Q: What surface of the target does this binder cover?

A: A helical face of a chemoreceptor zinc-binding domain-containing protein from Nitrosomonadales, where a patch of hydrophobic side chains lies among charged and polar ones. The structures and outcomes discussed here all come from computation, so they are plausible predictions that no measurement has confirmed.

Q: Here is the target sequence: MGFFSRLFGHDEHDEEHRENIRKSIRSEINIAECIDAHMKWKGRLQSYLEGTSKEQLDPMVICRDDQCVLGKWIHGAALNYFHNDEGFHKLRSDHANFHFVAGSIVKKVQEKDLAGSDALLKSEYARASRDVIQDLTELNKHLQQSDM

And here is the starting design, a 68-residue minibinder with two helices: QQELAEMGLSDAELKRVTMKREYEEELKLSDIRIRKARKRGASEEEIRALQADRRRVQAEMEAFLAAQ

Structure prediction before any mutation:
Amino acid sequence: MGFFSRLFGHDEHDEEHRENIRKSIRSEINIAECIDAHMKWKGRLQSYLEGTSKEQLDPMVICRDDQCVLGKWIHGAALNYFHNDEGFHKLRSDHANFHFVAGSIVKKVQEKDLAGSDALLKSEYARASRDVIQDLTELNKHLQQSDM
Amino acid sequence: QQELAEMGLSDAELKRVTMKREYEEELKLSDIRIRKARKRGASEEEIRALQADRRRVQAEMEAFLAAQ
Repeated sequence: MGFFSRLFGHDEHDEEHRENIRKSIRSEINIAECIDAHMKWKGRLQSYLEGTSKEQLDPMVICRDDQCVLGKWIHGAALNYFHNDEGFHKLRSDHANFHFVAGSIVKKVQEKDLAGSDALLKSEYARASRDVIQDLTELNKHLQQSDM
Repeated sequence: QQELAEMGLSDAELKRVTMKREYEEELKLSDIRIRKARKRGASEEEIRALQADRRRVQAEMEAFLAAQ
């Protein structure tokens, strides 16, 4: 995973610049909170599929990848730091796919396609969730500037 | 489950804990699918496919944990 390999105003030897970016990002988002928020979606979707949830979910809102805390950062402040950064591009793509699949699941439940909804939850959603969480843990690794 | 932000996890611990939780939830869902399929009288072929899916997820989790 290639976070911090391509940053605006940076060559690979400018550790001071890289550390300044790390400090800025740590002040803007909390990675553990972002992971917690995204992990809660699996239980929400399972309960919705089973009919035990009282939530009224809108797939057109859920599929948007720019409304949650992480999404606002990805489409906002993060764009000031990363210049074709491989790790950031993967995170942005995987996060968008996560929201698309989550919205698709809700839509299938509303269309009464429970078998199709369960298939998405078991396959595409499971992979999308793991991908986003792995991307976030890789970002966190680079933010901690640890040589231990 | 305790909130990740409150646990004070290192970066390596965070990766291991979160990915392990994700795999464990996939296994729980797989067990539910097998149980539901048996109740509805699914074919032996369908049951074997669901069990193979479960074995694949278990193996992926074990490989992940061993690489940490």

What does Glu22→Ser do in the binder's first helix?

A: It is predicted to weaken binding. Glu22 forms a salt bridge with target Lys42, hydrogen-bonds to Ser129 and rests against Ile133. The mutant cannot be placed reliably, so blaming the loss of these contacts is an inference. The starting design remains the incumbent, the best so far and the basis for the next mutant.

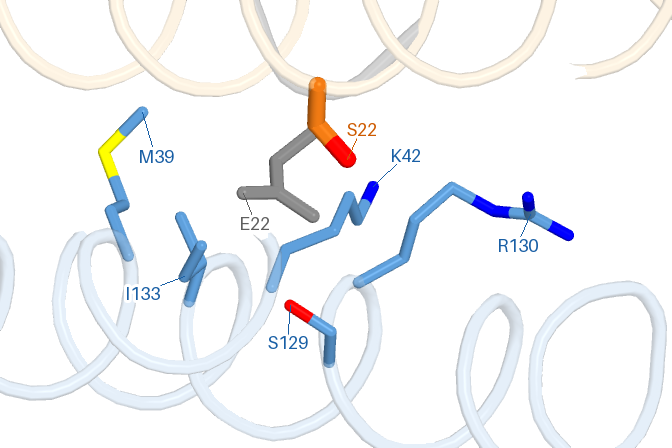
Glu22→Ser laid onto the earlier design's pose, with the old side chain gray, the new one orange, and target residues including Lys42, Ser129 and Ile133 blue. In every panel, a dashed line is a polar contact in that particular model; the text goes by what most predictions agree on, which may be fewer bonds.

Q: What about Glu3→Ser, in the binder's opening loop?

A: Predicted affinity increases greatly, and this mutant becomes the incumbent. Glu3 pairs with target Lys40 but also sits close to the negatively charged Asp36. Serine gives up the salt bridge and only grazes Asp36, while binder Glu22 gains contact with target Met39. Relief from repulsion probably outweighs the lost pairing.

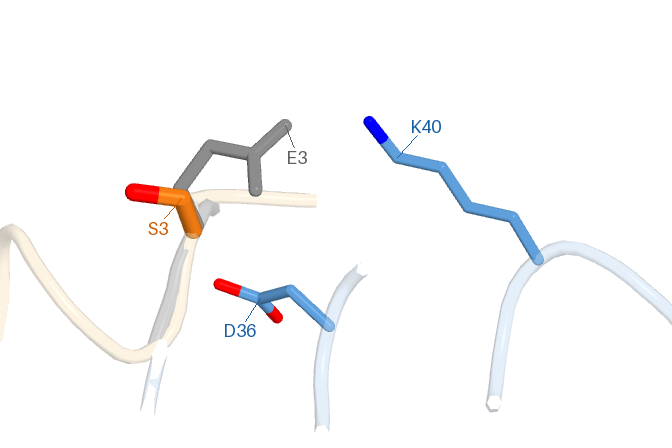
Glu3→Ser beside target Asp36 and Lys40.

Q: And Leu4→Tyr, next door?

A: It is predicted to be strongly deleterious. Leu4 lies against target Ile35 and Asp36, and its backbone hydrogen-bonds to Asp36. No trustworthy pose emerges with tyrosine, though its larger ring may simply not fit there.

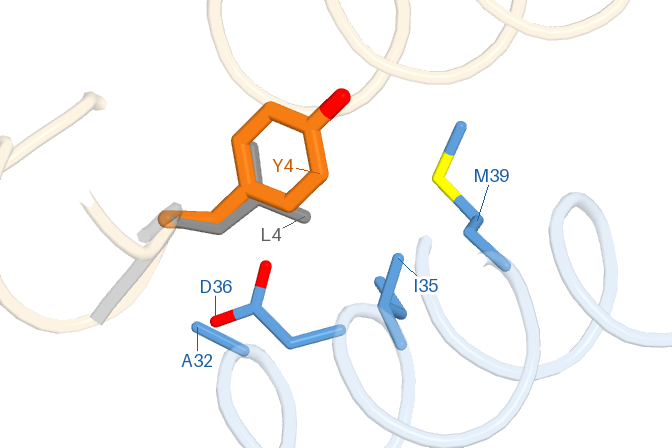
Leu4→Tyr with target Ala32, Ile35, Asp36 and Met39.

Q: How does Asp11→Asn fare, early in the first helix?

A: It is predicted to boost binding substantially, and joins Ser3 in the incumbent. Aspartate merely leans on target Lys141 and Gln144. Asparagine hydrogen-bonds to target Asn140 and the backbones of Thr137 and Lys141, while its own backbone bonds to Gln144. Its amide can donate hydrogen bonds, as a charged aspartate cannot, which likely explains the gain even though binder Leu14 loses contact with Asn140.

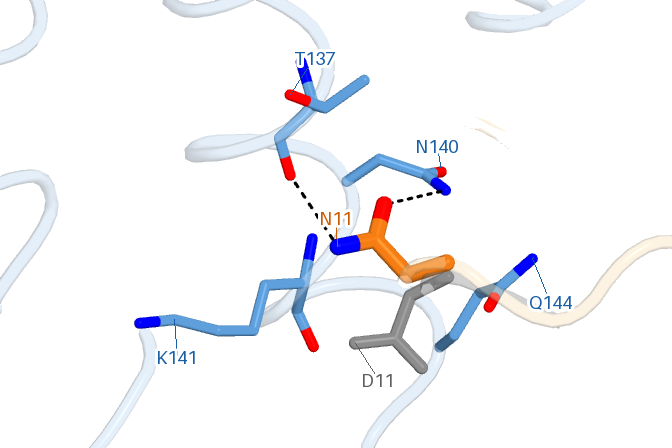
Asp11→Asn among target Thr137, Asn140, Lys141 and Gln144.

Q: What happens with Thr18→Ala, further along that helix?

A: It comes out ahead in the prediction, so the incumbent now carries Glu3→Ser + Asp11→Asn + Thr18→Ala. Threonine presses against target Ile35 and Met39, whereas alanine just brushes them and Ile133. Binder Ala5 and Leu14 now reach target Ala32, and Ala5 gains a backbone hydrogen bond to Asp36. A smaller side chain may let this end of the binder settle closer, although Asn11 loses its bond to target Lys141 and Glu22 its contact with Met39.

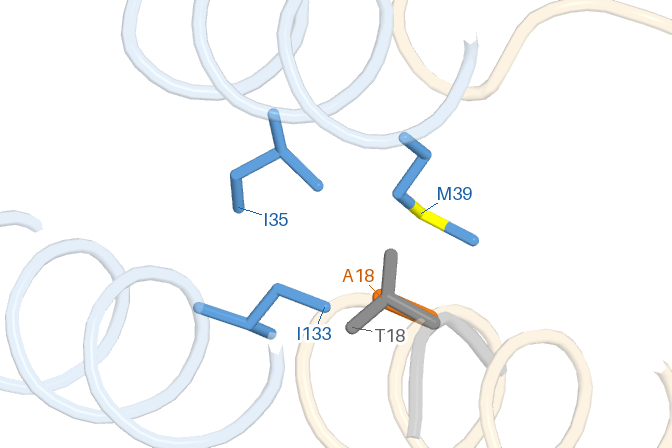
Thr18→Ala facing target Ile35, Met39 and Ile133.

Q: What does Glu25→Asp do?

A: It is predicted to be neutral, so Glu25 stays. In this first-helix position, glutamate skims target Lys42 and aspartate makes fuller contact. However, binder Glu26 loses its salt bridge to that lysine, and the two changes may cancel.

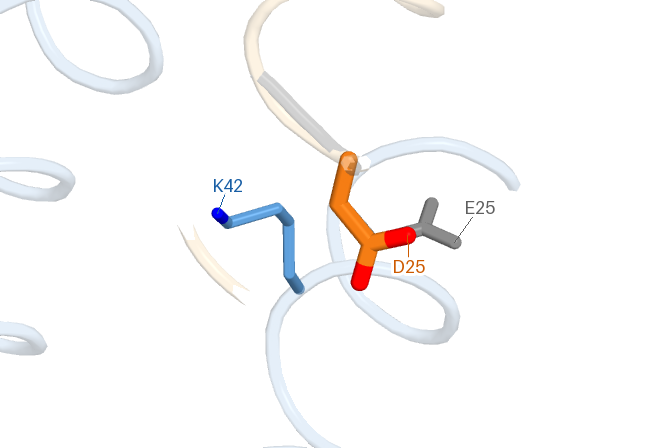
Glu25→Asp near target Lys42.

Q: And Leu14→Val, in the same helix?

A: Predicted affinity decreases sharply. Leu14 spans target Ala32, Ile35 and Thr137, while the shorter valine hardly reaches the latter two. Binder Asn11 also loses its hydrogen bond to the Thr137 backbone. Being hydrophobic seems insufficient here without leucine's reach.

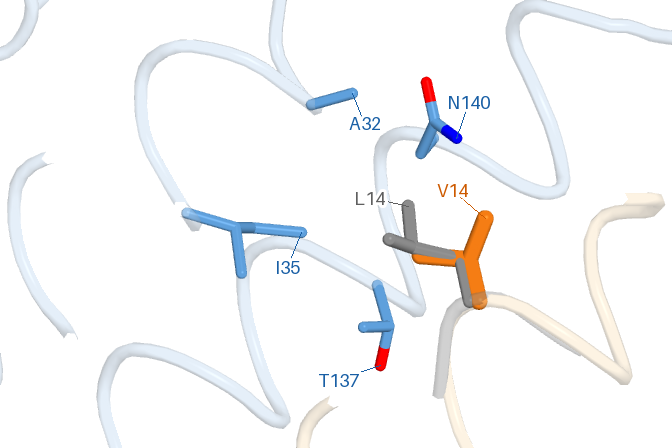
Leu14→Val with target Ala32, Ile35, Thr137 and Asn140.

Q: What about Leu14→Glu?

A: This mutant comes out far behind in the prediction. Glutamate keeps contact with target Ile35 and hydrogen-bonds to Asn140, but gives up Ala32 and Thr137. Meanwhile, binder Asn11 loses its bonds to Thr137 and Asn140. A charge probably suits this largely nonpolar spot poorly, and it may compete with Asn11 for a partner.

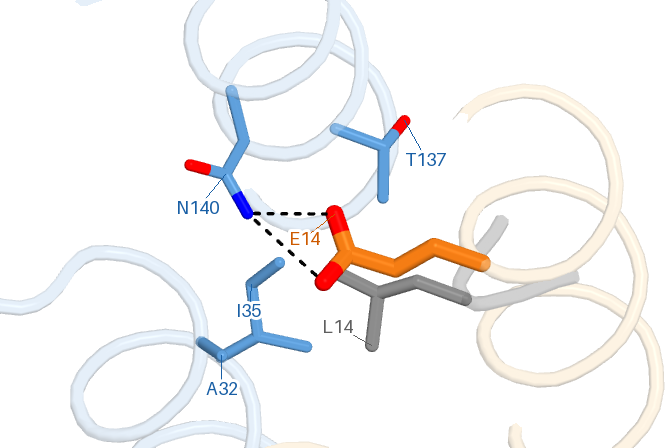
Leu14→Glu with target Ala32, Ile35, Thr137 and Asn140.

Q: How does the neighbouring mutation Lys15→Leu compare?

A: Predicted binding is essentially unchanged, and the incumbent keeps lysine. Both side chains rest on target Thr137. Leucine adds contact with Gln134, while binder Asn11 loses contact with target Lys141. The positive charge at position 15 appears dispensable.

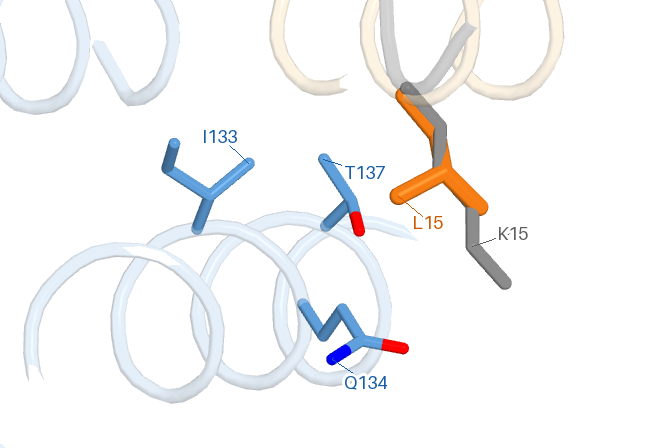
Lys15→Leu beside target Ile133, Gln134 and Thr137.

Q: What is the effect of Glu26→Gln?

A: It is predicted to diminish binding. From the first helix, Glu26 forms salt bridges with target Lys42 and Arg130. Glutamine retains the contact with Ala126 and hydrogen-bonds to Arg130 and the Lys122 backbone, but a neutral amide is apparently a poor substitute between positive charges. The salt bridge from binder Lys36 to target Glu50 also disappears.

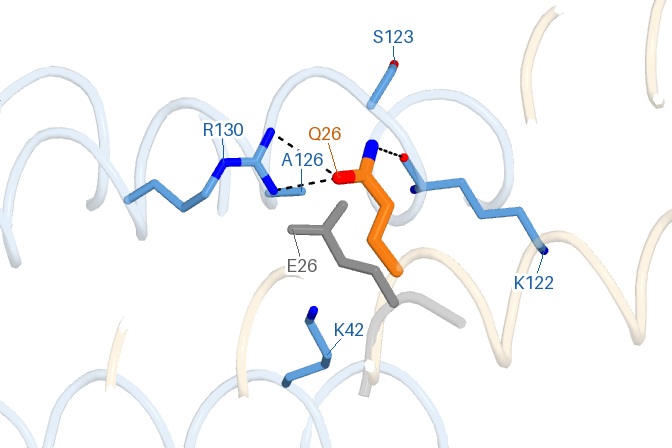
Glu26→Gln among target Lys42, Lys122, Ala126 and Arg130.

Q: And Phe64→Lys, in the binder's second helix?

A: It is predicted to be deleterious. Phe64 only grazes target Gln134, lysine finds no lasting partner, and binder Tyr23 even gains a hydrogen bond to target Arg130. The contacts do not explain this result.

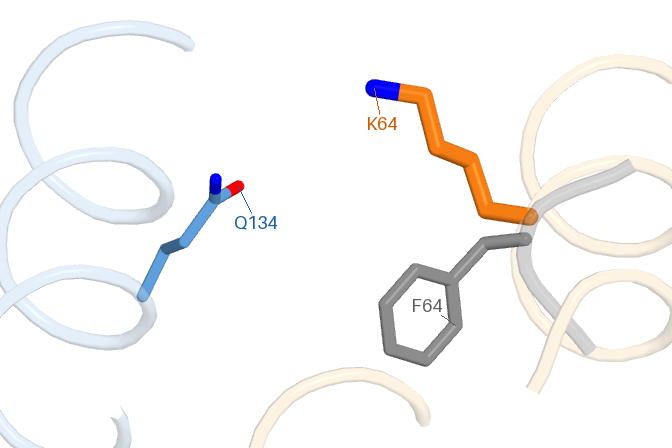
Phe64→Lys with target Gln134.

Q: What does Ala18→Val do?

A: It is predicted to weaken binding severely. Valine makes fuller contact than alanine with target Ile35, Met39 and Ile133. Yet binder Ala5 and Leu14 lose target Ala32, and Ala5 loses its backbone bond to Asp36, undoing what alanine gains over threonine. Valine and threonine both branch close to the backbone, and that bulk may prop the binder away from the target.

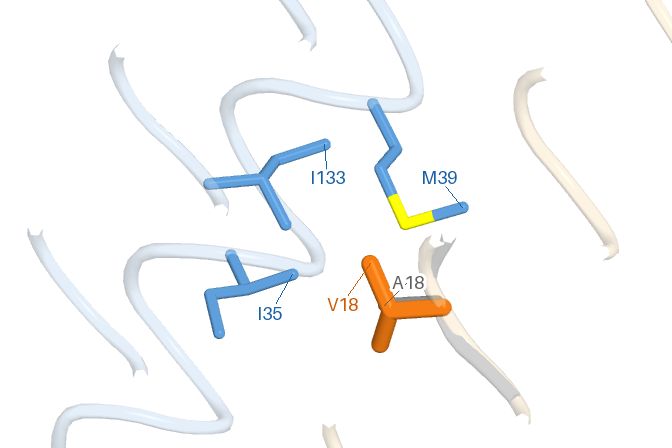
Ala18→Val facing target Ile35, Met39 and Ile133.

Q: Back in the loop, how does Ser3→Met fare?

A: It comes out about level in the prediction, so Ser3 stays. Methionine lies against target Asp36 and Lys40, where serine makes little contact. Two such different uncharged residues faring alike suggests that what matters is avoiding a negative charge near Asp36.

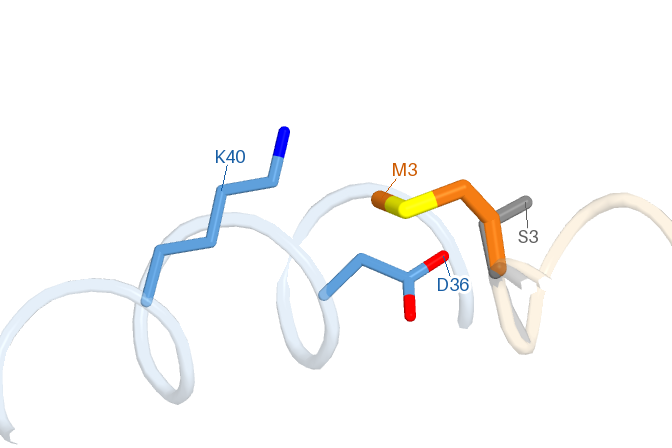
Ser3→Met beside target Asp36 and Lys40.

Q: What about Leu50→Ala, in the second helix?

A: It is predicted to be neutral and is not carried forward. Leu50 has only a glancing contact with target Lys122, and alanine has no steady one, so the interface seems to have little to lose here.

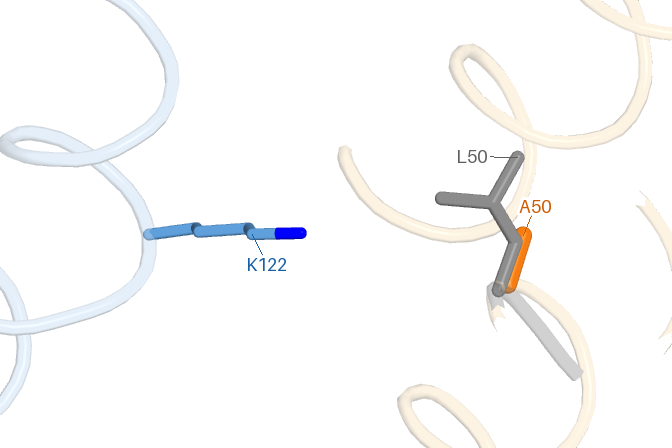
Leu50→Ala with target Lys122.

Q: And Arg33→Asp, late in the first helix?

A: Predicted affinity decreases. Arg33 forms a salt bridge with target Asp118 and lies along Lys122. Aspartate pairs with Lys122 instead, but brings a like charge near Asp118, and binder Asp53 loses its own bridge to Lys122. The new pairing probably just displaces an existing one while adding repulsion.

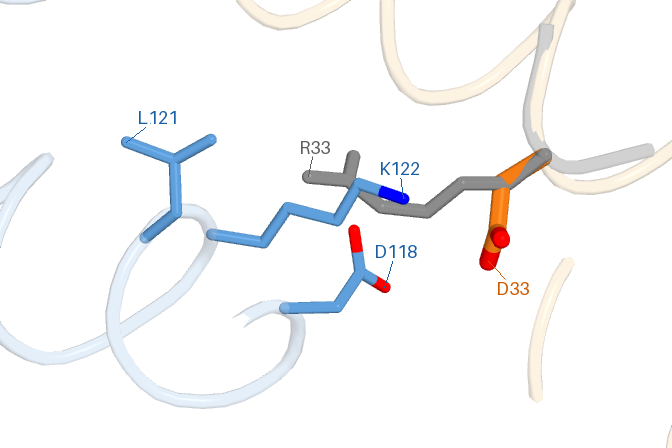
Arg33→Asp near target Asp118, Leu121 and Lys122.

Q: What happens with Tyr23→Gln, midway along that helix?

A: It comes out behind in the prediction. Tyrosine rests against target Arg130, while glutamine holds no stable contact with the target. Binder Glu60 also loses its salt bridge to Arg130, and binder Met19 and Glu26 lose touch with target Gln134 and Ala126, respectively. The ring may help position Arg130 for its other partners.

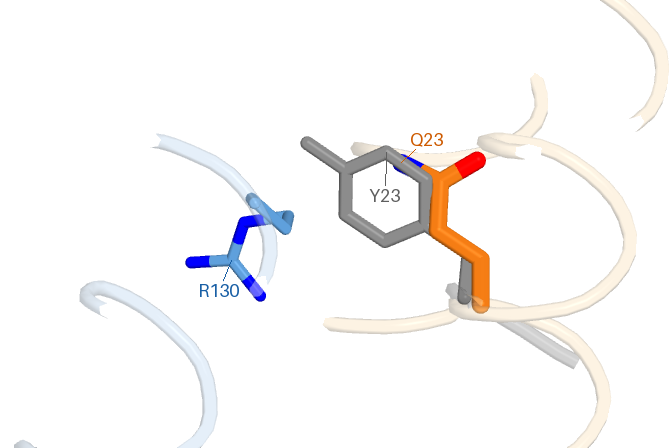
Tyr23→Gln with target Arg130.

Q: How does Arg33→His compare with the incumbent?

A: It is predicted to diminish binding. Histidine still touches target Asp118 and Lys122 but, being mostly uncharged, makes no salt bridge. Contacts shift elsewhere too, including loss of the bridge from binder Glu26 to target Lys42. Together with the aspartate mutant, this suggests that pairing with Asp118 is arginine's main contribution.

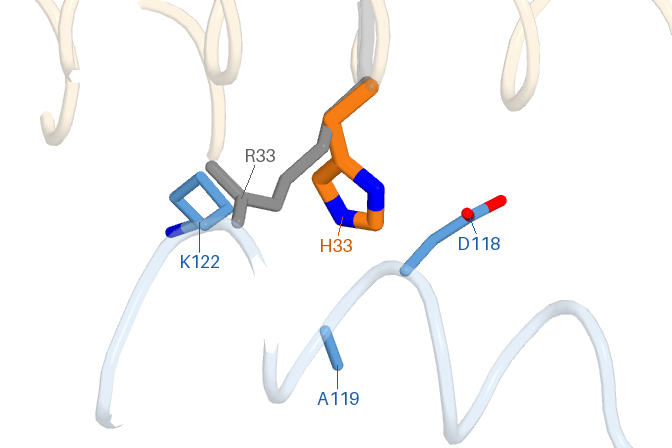
Arg33→His with the old binder laid onto the new pose, showing target Asp118, Ala119 and Lys122.

Q: What does Leu4→Asn do?

A: It is predicted to weaken binding. Asparagine keeps the backbone hydrogen bond to target Asp36 and adds another through its side chain, but loses leucine's contact with Ile35. Binder Glu26 also loses its bridge to target Lys42. Considering tyrosine as well, this loop position seems to prefer a medium-sized hydrophobic residue.

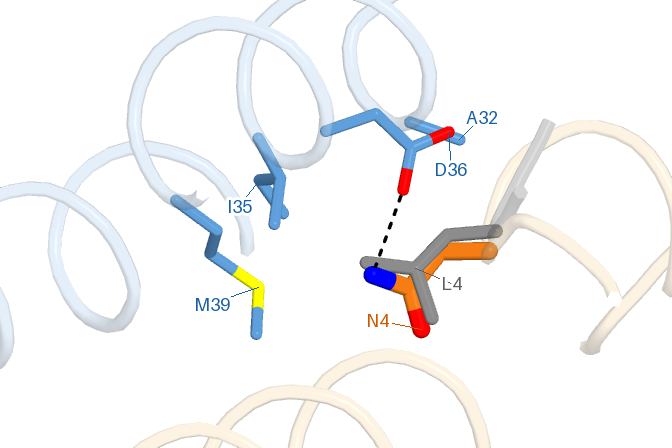
Leu4→Asn with target Ala32, Ile35, Asp36 and Met39.

Q: And Leu14→Phe?

A: It is predicted to be strongly deleterious. Phenylalanine keeps leucine's contacts with target Ala32, Ile35 and Thr137 and adds Asn140. However, binder Ala5 loses target Ala32 and Glu33, perhaps through crowding. As with valine and glutamate, binder Asn11 loses its bond to the Thr137 backbone, so leucine appears to fill this space without disturbing its neighbours.

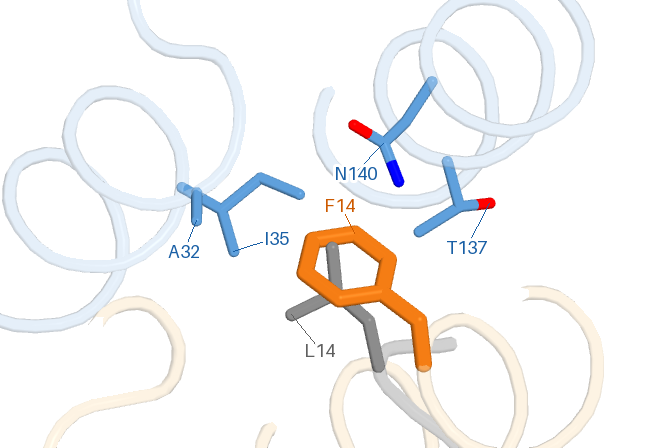
Leu14→Phe with target Ala32, Ile35, Thr137 and Asn140.

Q: Which design is best overall?

A: The one carrying Glu3→Ser + Asp11→Asn + Thr18→Ala. It comes out far ahead of the start in the prediction, with a confidently modelled interface. Its sequence is: QQSLAEMGLSNAELKRVAMKREYEEELKLSDIRIRKARKRGASEEEIRALQADRRRVQAEMEAFLAAQ

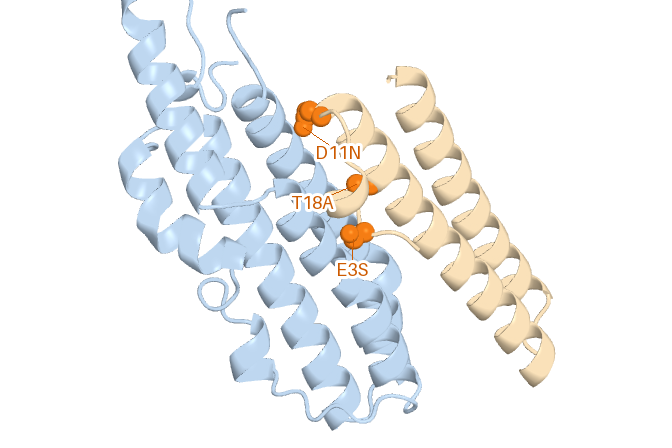
The whole final complex, with the target pale blue, the binder pale orange, and the side chains that differ from the start as orange spheres.

Q: So what does this target want from a binder?

A: Around target Ile35, the predictions favor carefully sized nonpolar side chains: leucine at binder positions 4 and 14, and a small alanine at 18. Nearby, they favor asparagine at 11, hydrogen-bonding to target Thr137 and Asn140, and an uncharged residue at 3.

Further along, they favor complementary charges: glutamate at binder position 22 for target Lys42, glutamate at 26 for Lys42 and Arg130, and arginine at 33 for Asp118. Binder Tyr23 is favored against Arg130, and Phe64 is preferred to lysine for unclear reasons. Binder positions 15, 25 and 50 tolerate the mutations tried.

The predictions disfavor acidic side chains beside target Asp36 or Asp118, branched ones at binder position 18, and aromatic or polar replacements for Leu4 and Leu14. Extra contact at one position is not expected to help if it costs neighbouring residues their own.